Interviewer: An arginine on one strand of the target, a cupin type-2 domain-containing protein from Bacillota, faces the third heavy-chain loop of our starting antibody Fv.

The target is: MEKINIADILEFTAEKSARKAIFKAGSLDTGLLLYAPGQTTPDHKHSDIDEVFYVISGKGTISINKEEISVKEKDIIFSPAGETHGFHNTSSDNWVVLQIKIDISSKE

The starting design is: VH: QVQLQQSGAELVKPGASVKLSCTPSGFTYPNPEIQWVKQRPEQGLEWIGRIQLKVGYTKYDPKFQGKATITADTSSNTAYLQLSSLTSEDTAVYYCASIDEYNSDVEAFAYWGQGTTVTVSS VL: DIEMTQSPSSLGVSVGEKVTMSCKSSQNDLNDKDFDDTLAWYQQKPGQSPKLLIYWVKYRYSGVPDRFTGTGSGTDFTLTISSVKAEDLAVYYCQQKYRGRYTFGAGTKLELK

This is the structural model for those sequences.
């Protein structure tokens, strides 16, 4: 069993968005996405990874297959493998998103 | 300041085994996933497999199963590549590599060790 | 089996020329050409380890000069050097992650004339 508090790993940079890895074991990859105002993650997709996003604090815009969706605190978003997604902090406040990735290419 | 430090060159006999090491330093996430890559001059780069240092979980390219064994020592934060039953086809430079943890969604090998030359000679 | 096919295998150029090289993936599990955006390009200079240039098809890694441009989609990808410098002499490898495994192309060797 491992435990962390998100407050202990918050870090925003002036240059670009950040990802803080939390837990990575087997197919599971958990991280924290950190966006200062105006920061982005470009649109991209993975053919072999399912993702869940939980908005911990703040608000922003997620691009899903080129369509923008506003999200806010406590929203939960599922993005299946092969779906194009990107992130843009369109707000004036910091935006913090929990990311849970499952690599579906791995089989026992 | 992020580095992957590899062990020194090896001259070994056919049929023997060799164990190579890779020690990360300066990573924000201290237990990075370590990739192993083989390079023969004529064959370019070949992915062997990877290990998640913290949990010891491995994945291999099928053509290296039975040849390569990837292990880790969490107390020294070191990954190992063991090559068994060495032949001249195993003569190569072996690299360790890892993704950029700051942009771990990238899934590209941002950091590379210096390489370890293994020479199998009779 | 997945193959990454690079062409040409070698290329002679003069300083200042524009260079284009190709990488093609043999596998597509989807019906569209935007199968997988994990394609990366690496530069390996003689006697050195590979260096990441491009990730997600088209994004330059930190510190990579803007003369390097990646493009492509689906199974067809291109690396372009807009104005070659002498320091660009290297072998260039593409790489794709597919079904949890990484595959490299055989490389394109860039040589000065």
């Amino acid at each position: 069993m491992e435990k962390i508090n998100i407050a202990d790993i918050l870090e925003f940079t002036a240059e670009k968005s950040a990802r803080k890895a939390i837990f990575k074991a087997g197919s599971l990859d958990t991280g924290l996405l950190l966006y200062a105002p105006g920061q982005t993650t470009p649109d991209h997709k993975h053919s072999d990874i399912d993702e869940v996003f939980y908005v911990i604090s703040g608000k922003g815009t997620i691009s899903i297959n080129k369509e923008e969706i506003s999200v806010k605190e406590k929203d939960i978003i599922f993005s299946p493998a092969g779906e194009t997604h990107g992130f843009h902090n369109t707000s004036s406040d910091n935006w913090v998103v929990l990311q849970i990735k499952i690599d579906i290419s791995s089989k026992e | 300041q992020v580095q992957l430090q590899q062990s020194g060159a090896e001259l070994v006999k056919p049929g023997a085994s060799v164990k190579l090491s890779c020690t990360p330093s300066g990573f924000t996430y201290p237990n990075p996933e370590i990739q192993w890559v083989k390079q023969r001059p004529e064959q370019g780069l070949e992915w062997i497999g990877r290990i998640q240092l913290k949990v010891g979980y491995t994945k291999y390219d099928p053509k290296f199963q039975g040849k390569a064994t990837i292990t880790a020592d969490t107390s020294s934060n070191t990954a190992y590549l063991q090559l068994s039953s060495l032949t001249s086809e195993d003569t190569a430079v072996y690299y360790c590599a890892s993704i950029d943890e700051y942009n771990s969604d990238v899934e590209a090998f941002a950091y590379w060790g210096q390489g370890t030359t293994v020479t199998v000679s009779s | 089996d997945i193959e990454m096919t690079q062409s040409p295998s070698s290329l002679g150029v003069s300083v200042g020329e524009k260079v284009t090289m190709s990488c093609k993936s043999s596998q597509n599990d989807l019906n569209d050409k935007d199968f997988d955006d994990t394609l990366a390009w690496y530069q390996q200079k003689p006697g050195q380890s590979p260096k990441l240039l491009i990730y997600w098809v088209k994004y330059r890694y930190s510190g990579v000069p803007d003369r390097f441009t990646g493009t492509g989609s689906g199974t067809d990808f291109t690396l372009t050097i807009s104005s070659v410098k002498a320091e660009d002499l290297a072998v260039y490898y593409c790489q794709q992650k597919y079904r949890g495994r990484y595959t490299f192309g055989a490389g394109t060797k860039l040589e000065l004339k």

How should I read the trials?

Designer: Every structure and outcome is computed, with no experimental confirmation. Numbering runs sequentially along each chain. Antibody residues are marked heavy or light; all others are the target's. Each trial is compared with the working design, the best so far, and only improvements carry forward.

Interviewer: Is binding worse or better with heavy E to W at position 33, heavy E to T at 107 and light Y to F at 59?

Designer: Far worse, the prediction says. Originally, heavy E33 lies against K24, heavy E107 hydrogen-bonds to H46 and light Y59 rests on P42. The variant cannot be placed reliably, so the cause stays open.

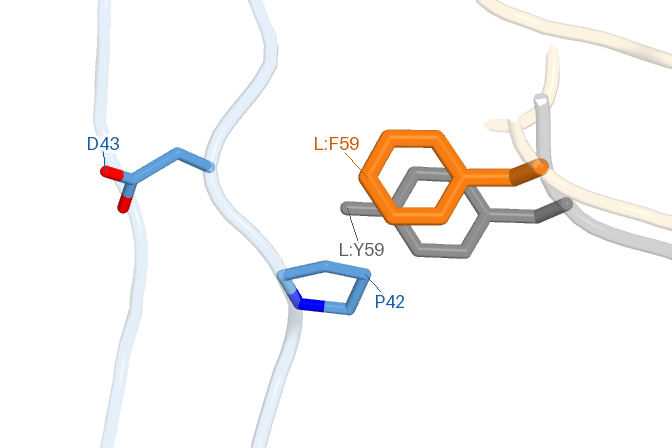
Light Y to F at position 59 near target P42, with the old side chain gray, the new orange and target residues blue. These views use one predicted model apiece and draw its polar contacts as dashes; the text goes by what most predictions agree on, which may be fewer bonds.

Interviewer: Do heavy E to D at position 101, heavy D to G at 105 and light D to K at 36 reduce affinity?

Designer: Yes, predicted affinity falls sharply. Heavy E101 only grazes R19 and light D36 hydrogen-bonds to S47, but heavy D105 forms salt bridges with R19 and K101 and a hydrogen bond with Q99. Losing that carboxylate is a plausible cause, though no dependable structure emerges.

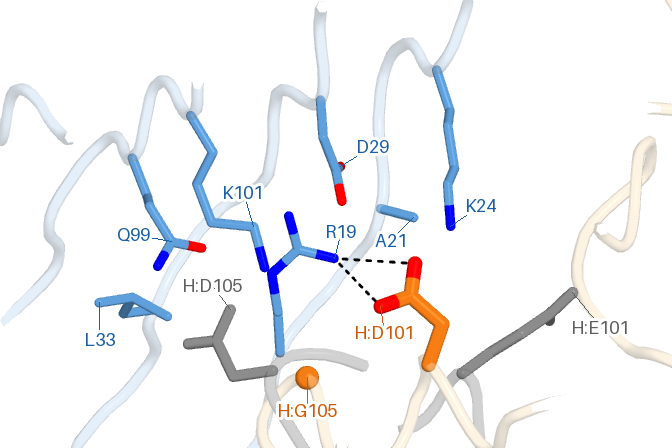
Heavy D to G at position 105 and E to D at 101, with target R19, Q99 and K101.

Interviewer: Before I order heavy K to Y at position 54, heavy E to V at 107 and light G to L at 100, do they hurt?

Designer: Yes, modelled binding suffers. The original residues make polar links to E2, H46 and S105 respectively. Greasier side chains may suit those partners poorly, but the new arrangement is uncertain.

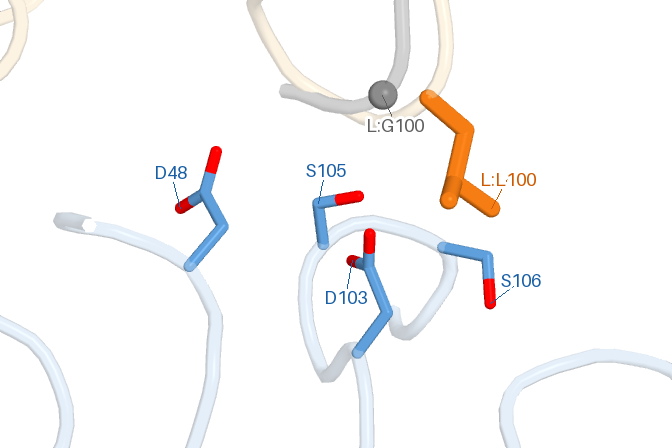
Light G to L at position 100, with target D48 and S105.

Interviewer: Are heavy Y to V at position 29, Q to I at 52 and S to R at 104 beneficial?

Designer: No, they are predicted to be detrimental. Heavy Y29 leans on A21, heavy Q52 hydrogen-bonds to the G26 backbone, and heavy S104 to R19. Isoleucine's side chain cannot hydrogen-bond, and arginine might repel R19, but there is no trustworthy pose to check.

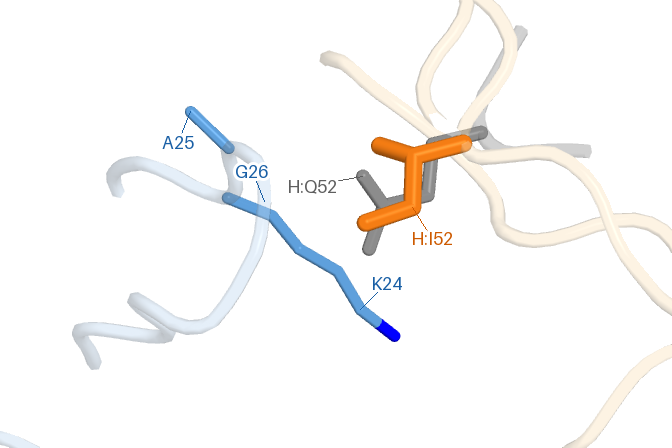
Heavy Q to I at position 52, with target A25 and G26.

Interviewer: Do heavy V to D at position 55, light D to L at 29 and light D to N at 36 loosen the hold?

Designer: No, the predicted hold becomes firmer, and all three stay. Where heavy V55 touches A25, aspartate hydrogen-bonds to the G26 backbone. Light 36 loses its S47 bond, and light 29 has no lasting contact either way. The antibody also shifts, pairing heavy R50 with D103 and heavy N31 with K24 while parting heavy K54 from E2, so no single replacement earns the credit.

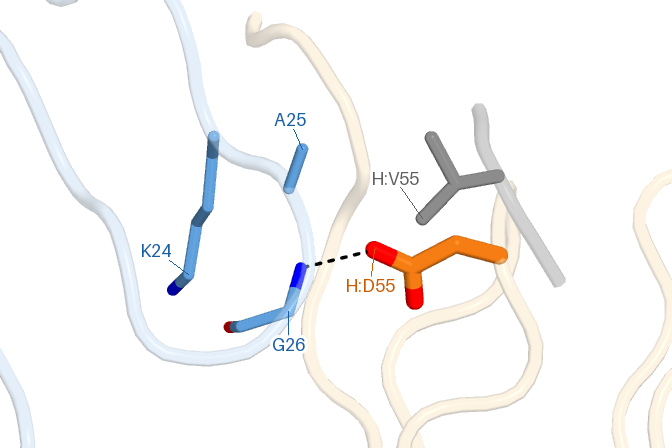
Heavy V to D at position 55, with target A25 and G26.

Interviewer: Is binding worse or better with light R to K at position 99?

Designer: Better, by prediction, so lysine joins the working design. Both residues are positive and hydrogen-bond to S47 through their backbone, leaving the gain unexplained.

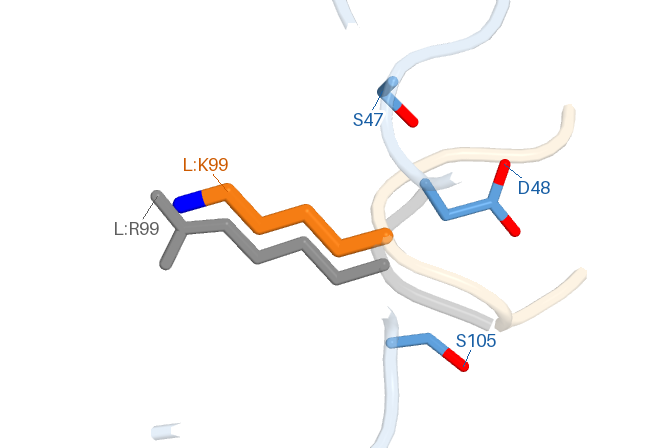
Light R to K at position 99, with target S47 and D48.

Interviewer: Do heavy D to T at position 55, Y to I at 57 and K to R at 59 reduce affinity?

Designer: Yes, computed affinity drops greatly. Heavy 55 loses its G26 hydrogen bond, and heavy 57 its S27 contact. Heavy R59 gains a salt bridge to D103 as heavy R50 loses one, which may be a mere exchange.

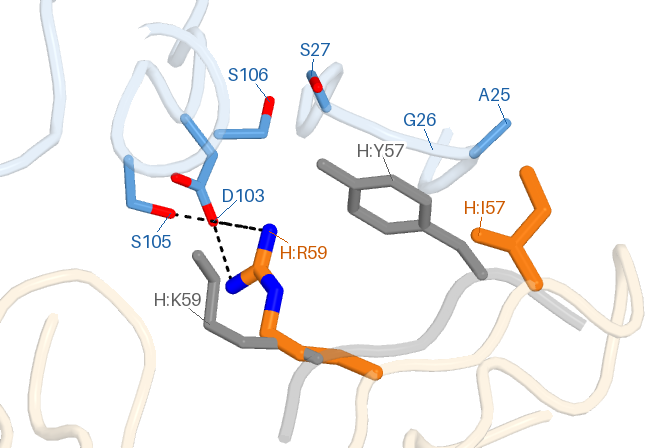
Heavy K to R at position 59 and Y to I at 57, with target G26, S27 and D103.

Interviewer: Would ordering heavy Q to Y at position 52, heavy E to D at 107 and light D to E at 32 cost me binding?

Designer: Yes, binding is expected to suffer. Heavy Y52 touches K24 and G26 but lacks glutamine's hydrogen bond to the G26 backbone, possibly the main loss. The shorter heavy D107 keeps its H46 bond without the packing. Light 32 remains out of steady contact.

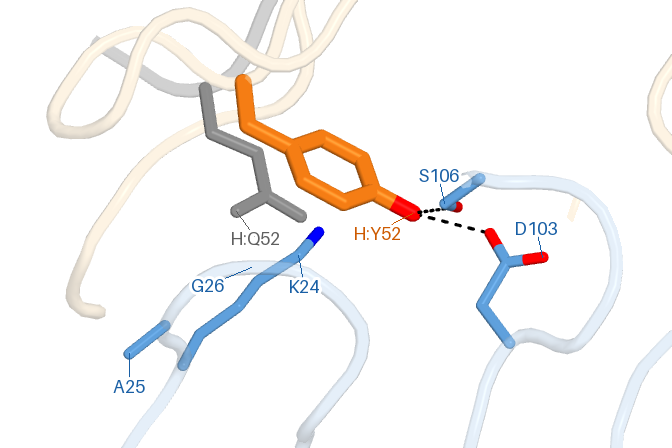
Heavy Q to Y at position 52, with target K24 and G26.

Interviewer: Can heavy K to D at position 59, light L to Q at 30 and light Y to S at 98 be considered beneficial?

Designer: No, they are highly detrimental in the prediction. Heavy 59 loses its S105 hydrogen bond, and its new negative charge may repel D103. Light 98 gives up packing against S47, while light Q30 merely brushes K45. The links from light K97 to D48 and light K99 to S47 also disappear.

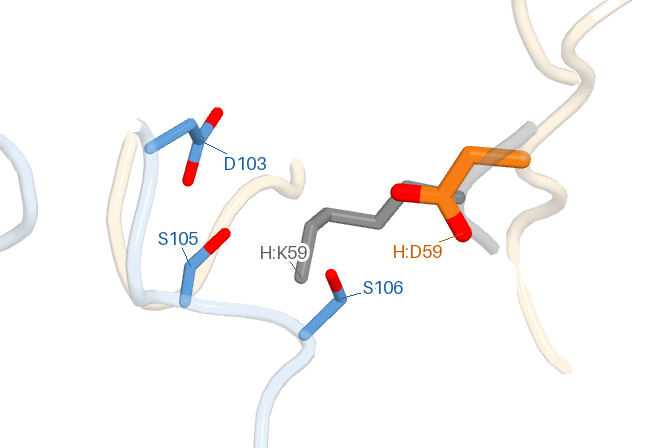
Heavy K to D at position 59, with target D103 and S105.

Interviewer: Do heavy E to D at position 101, heavy Y to D at 102 and light F to D at 35 weaken the hold?

Designer: No, the modelled hold tightens, and all three carry forward. Heavy D101 keeps the K24 salt bridge, trades the R19 bridge for a backbone hydrogen bond and adds packing against A21. Heavy 102 leaves K20, and light D35 only skims K45. Elsewhere, heavy K54 regains E2, and K24 bonds to heavy Y29 instead of heavy N31 and E33. Extra acids may suit this basic surroundings, but their contributions are inseparable.

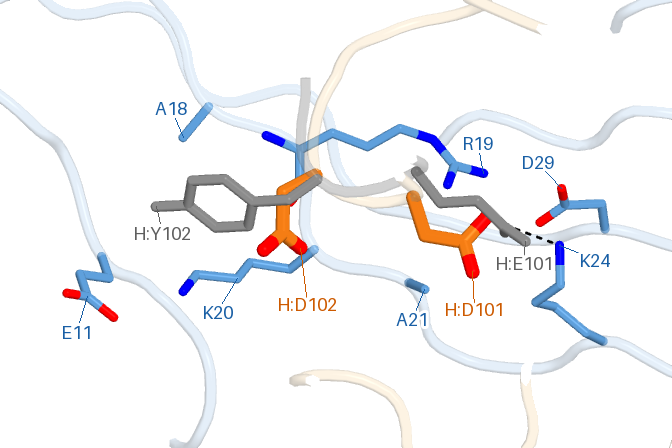
Heavy E to D at position 101 and Y to D at 102, with target R19, A21 and K24.

Interviewer: Is binding worse or better with heavy Y to I at position 29, light N to D at 31 and light V to I at 57?

Designer: Far worse, as modelled. Heavy I29 still meets A21 but loses tyrosine's packing and hydrogen bond with K24. Neither light position makes steady contact, so I suspect the missing tyrosine.

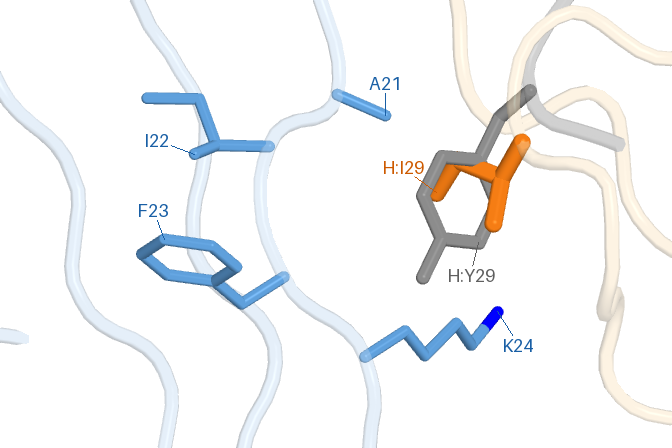
Heavy Y to I at position 29, with target A21 and K24.

Interviewer: Do heavy K to Y at position 54, light D to E at 37 and light G to S at 100 reduce affinity?

Designer: Yes, they reduce predicted affinity. Light E37 gains a salt bridge with K45, and light S100 adds hydrogen bonds to D103 and S105. Heavy 54, however, swaps its E2 salt bridge for a hydrogen bond and packing. Losing that charge, or the glycine, may outweigh the additions.

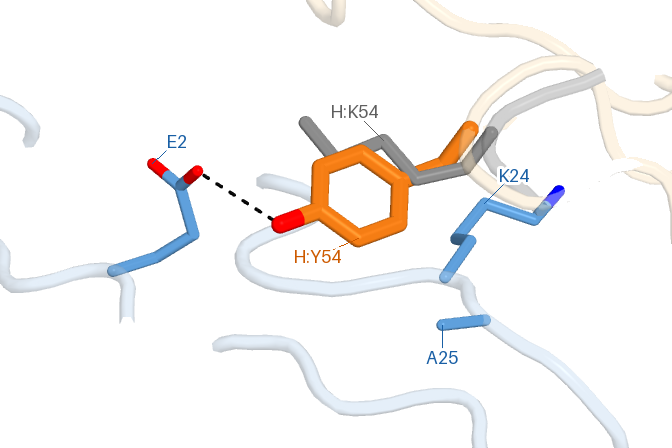
Heavy K to Y at position 54, with target E2 and A25.

Interviewer: Before I order heavy Y to R at position 57, heavy S to Y at 104 and light D to G at 37, do they hurt?

Designer: Yes, computed binding suffers. Heavy 57 still meets G26, and heavy Y104 settles against T41, but light 37 loses K45. Although light N36 picks up H44 and K45, heavy Q52 and D55 lose packing on G26 and A25. No single cause stands out.

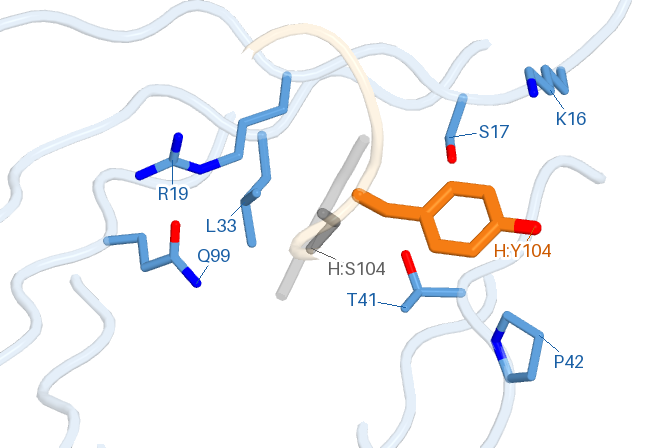
Heavy S to Y at position 104, with target R19 and T41.

Interviewer: Is light Y to D at position 59 beneficial?

Designer: No, it is predicted to be detrimental. Tyrosine lies against P42, which aspartate hardly reaches, and heavy Q52 also loses its G26 packing. Proline's ring probably prefers an aromatic face to a small charged group.

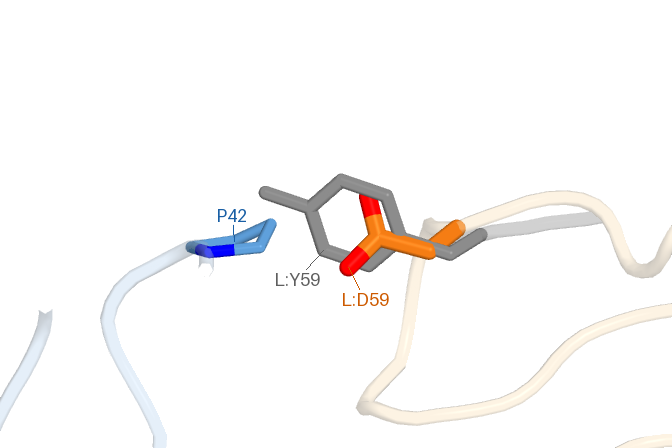
Light Y to D at position 59, with target P42.

Interviewer: Does light G to Y at position 100 loosen the hold?

Designer: Yes, the expected hold is reduced. Tyrosine keeps the backbone bond to D48 and adds contact with S105, while heavy Q52 again loses packing. Since even the serine variant fares worse, glycine's backbone flexibility may matter here.

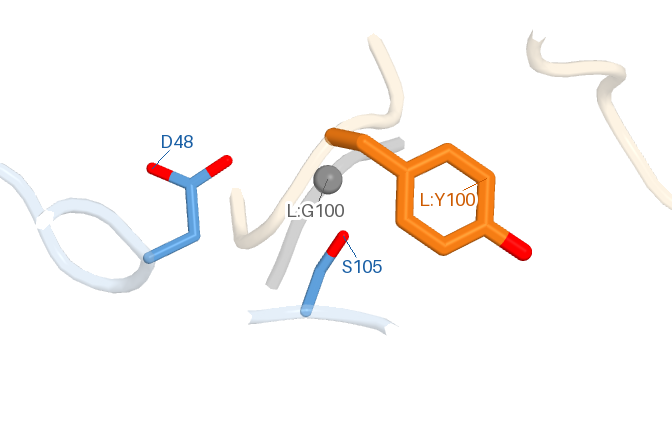
Light G to Y at position 100, with target D48 and S105.

Interviewer: Is binding worse or better with heavy K to R at position 59, light Y to W at 98 and light G to R at 100?

Designer: Much worse, by prediction. Heavy R59 keeps the D103 salt bridge but drops the S105 bond, light W98 still meets S47, and light R100 gains a bridge to E108. That gain apparently cannot offset losing the glycine, the S105 bond and some packing at K24 and G26.

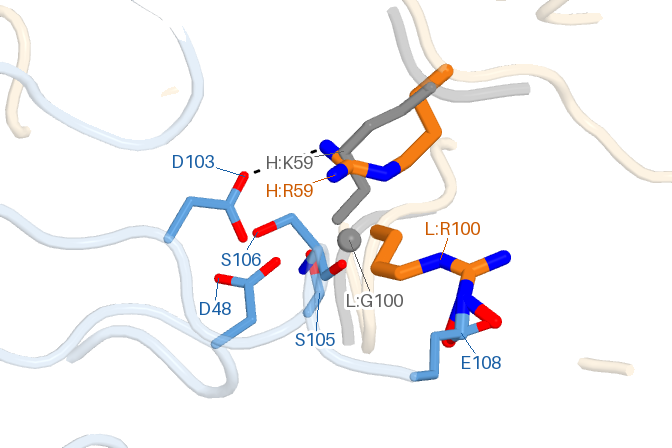
Light G to R at position 100 and heavy K to R at 59, with target D103, S105 and E108.

Interviewer: Do heavy D to K at position 102, heavy S to R at 104 and light D to L at 34 reduce affinity?

Designer: Yes, modelled affinity falls. All three originally make only glancing contact. Heavy K102 stays marginal, heavy R104 pairs with D29, and light L34 reaches N65, K66 and T84. The antibody shifts, and heavy Y29 cedes its K24 bond to heavy N31, so the new contacts may displace better ones.

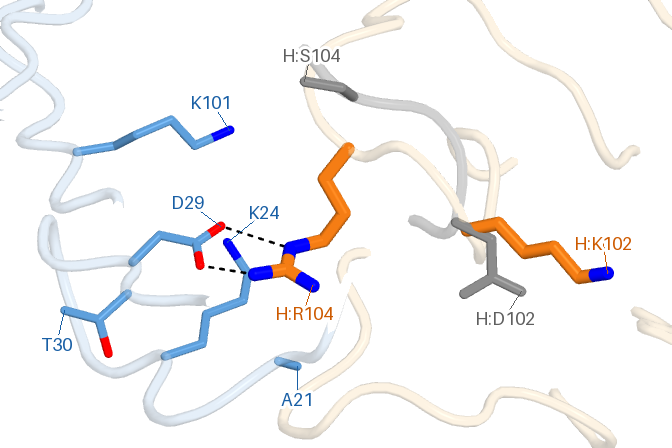
Heavy S to R at position 104 and D to K at 102 near target K24 and D29, with the old binder laid onto the new pose.

Interviewer: Which design comes out best?

Designer: The one carrying heavy D55, D101 and D102 with light L29, D35, N36 and K99. Its predicted binding is far better than the start's, with moderate confidence in the interface.

Its sequence is: VH: QVQLQQSGAELVKPGASVKLSCTPSGFTYPNPEIQWVKQRPEQGLEWIGRIQLKDGYTKYDPKFQGKATITADTSSNTAYLQLSSLTSEDTAVYYCASIDDDNSDVEAFAYWGQGTTVTVSS VL: DIEMTQSPSSLGVSVGEKVTMSCKSSQNLLNDKDDNDTLAWYQQKPGQSPKLLIYWVKYRYSGVPDRFTGTGSGTDFTLTISSVKAEDLAVYYCQQKYKGRYTFGAGTKLELK

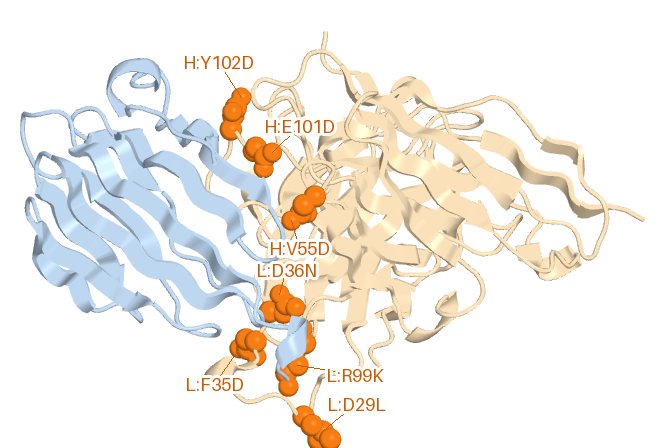
The final complex, with the target pale blue, the binder pale orange and side chains that differ from the start as orange spheres.

Interviewer: What does this target want from a binder?

Designer: Along K24 to G26, the predictions favor side chains that hydrogen-bond to the target's backbone: heavy Y29, Q52 and D55. Around them, they favor matched charges: acidic heavy D101 and D105 facing the target's K24 and K101, basic heavy R50 and K59 facing D103, heavy K54 facing E2, and light K97 facing D48. Aromatic light W56 and Y59 cover P42, light Y98 meets S47, and the long acid of heavy E107 reaches H46.

They disfavor replacing light G100, putting a small acid against P42, and trading those backbone hydrogen bonds for packing alone. Only the first two rest on isolated replacements; the other preferences are inferred from grouped changes and modelled contacts.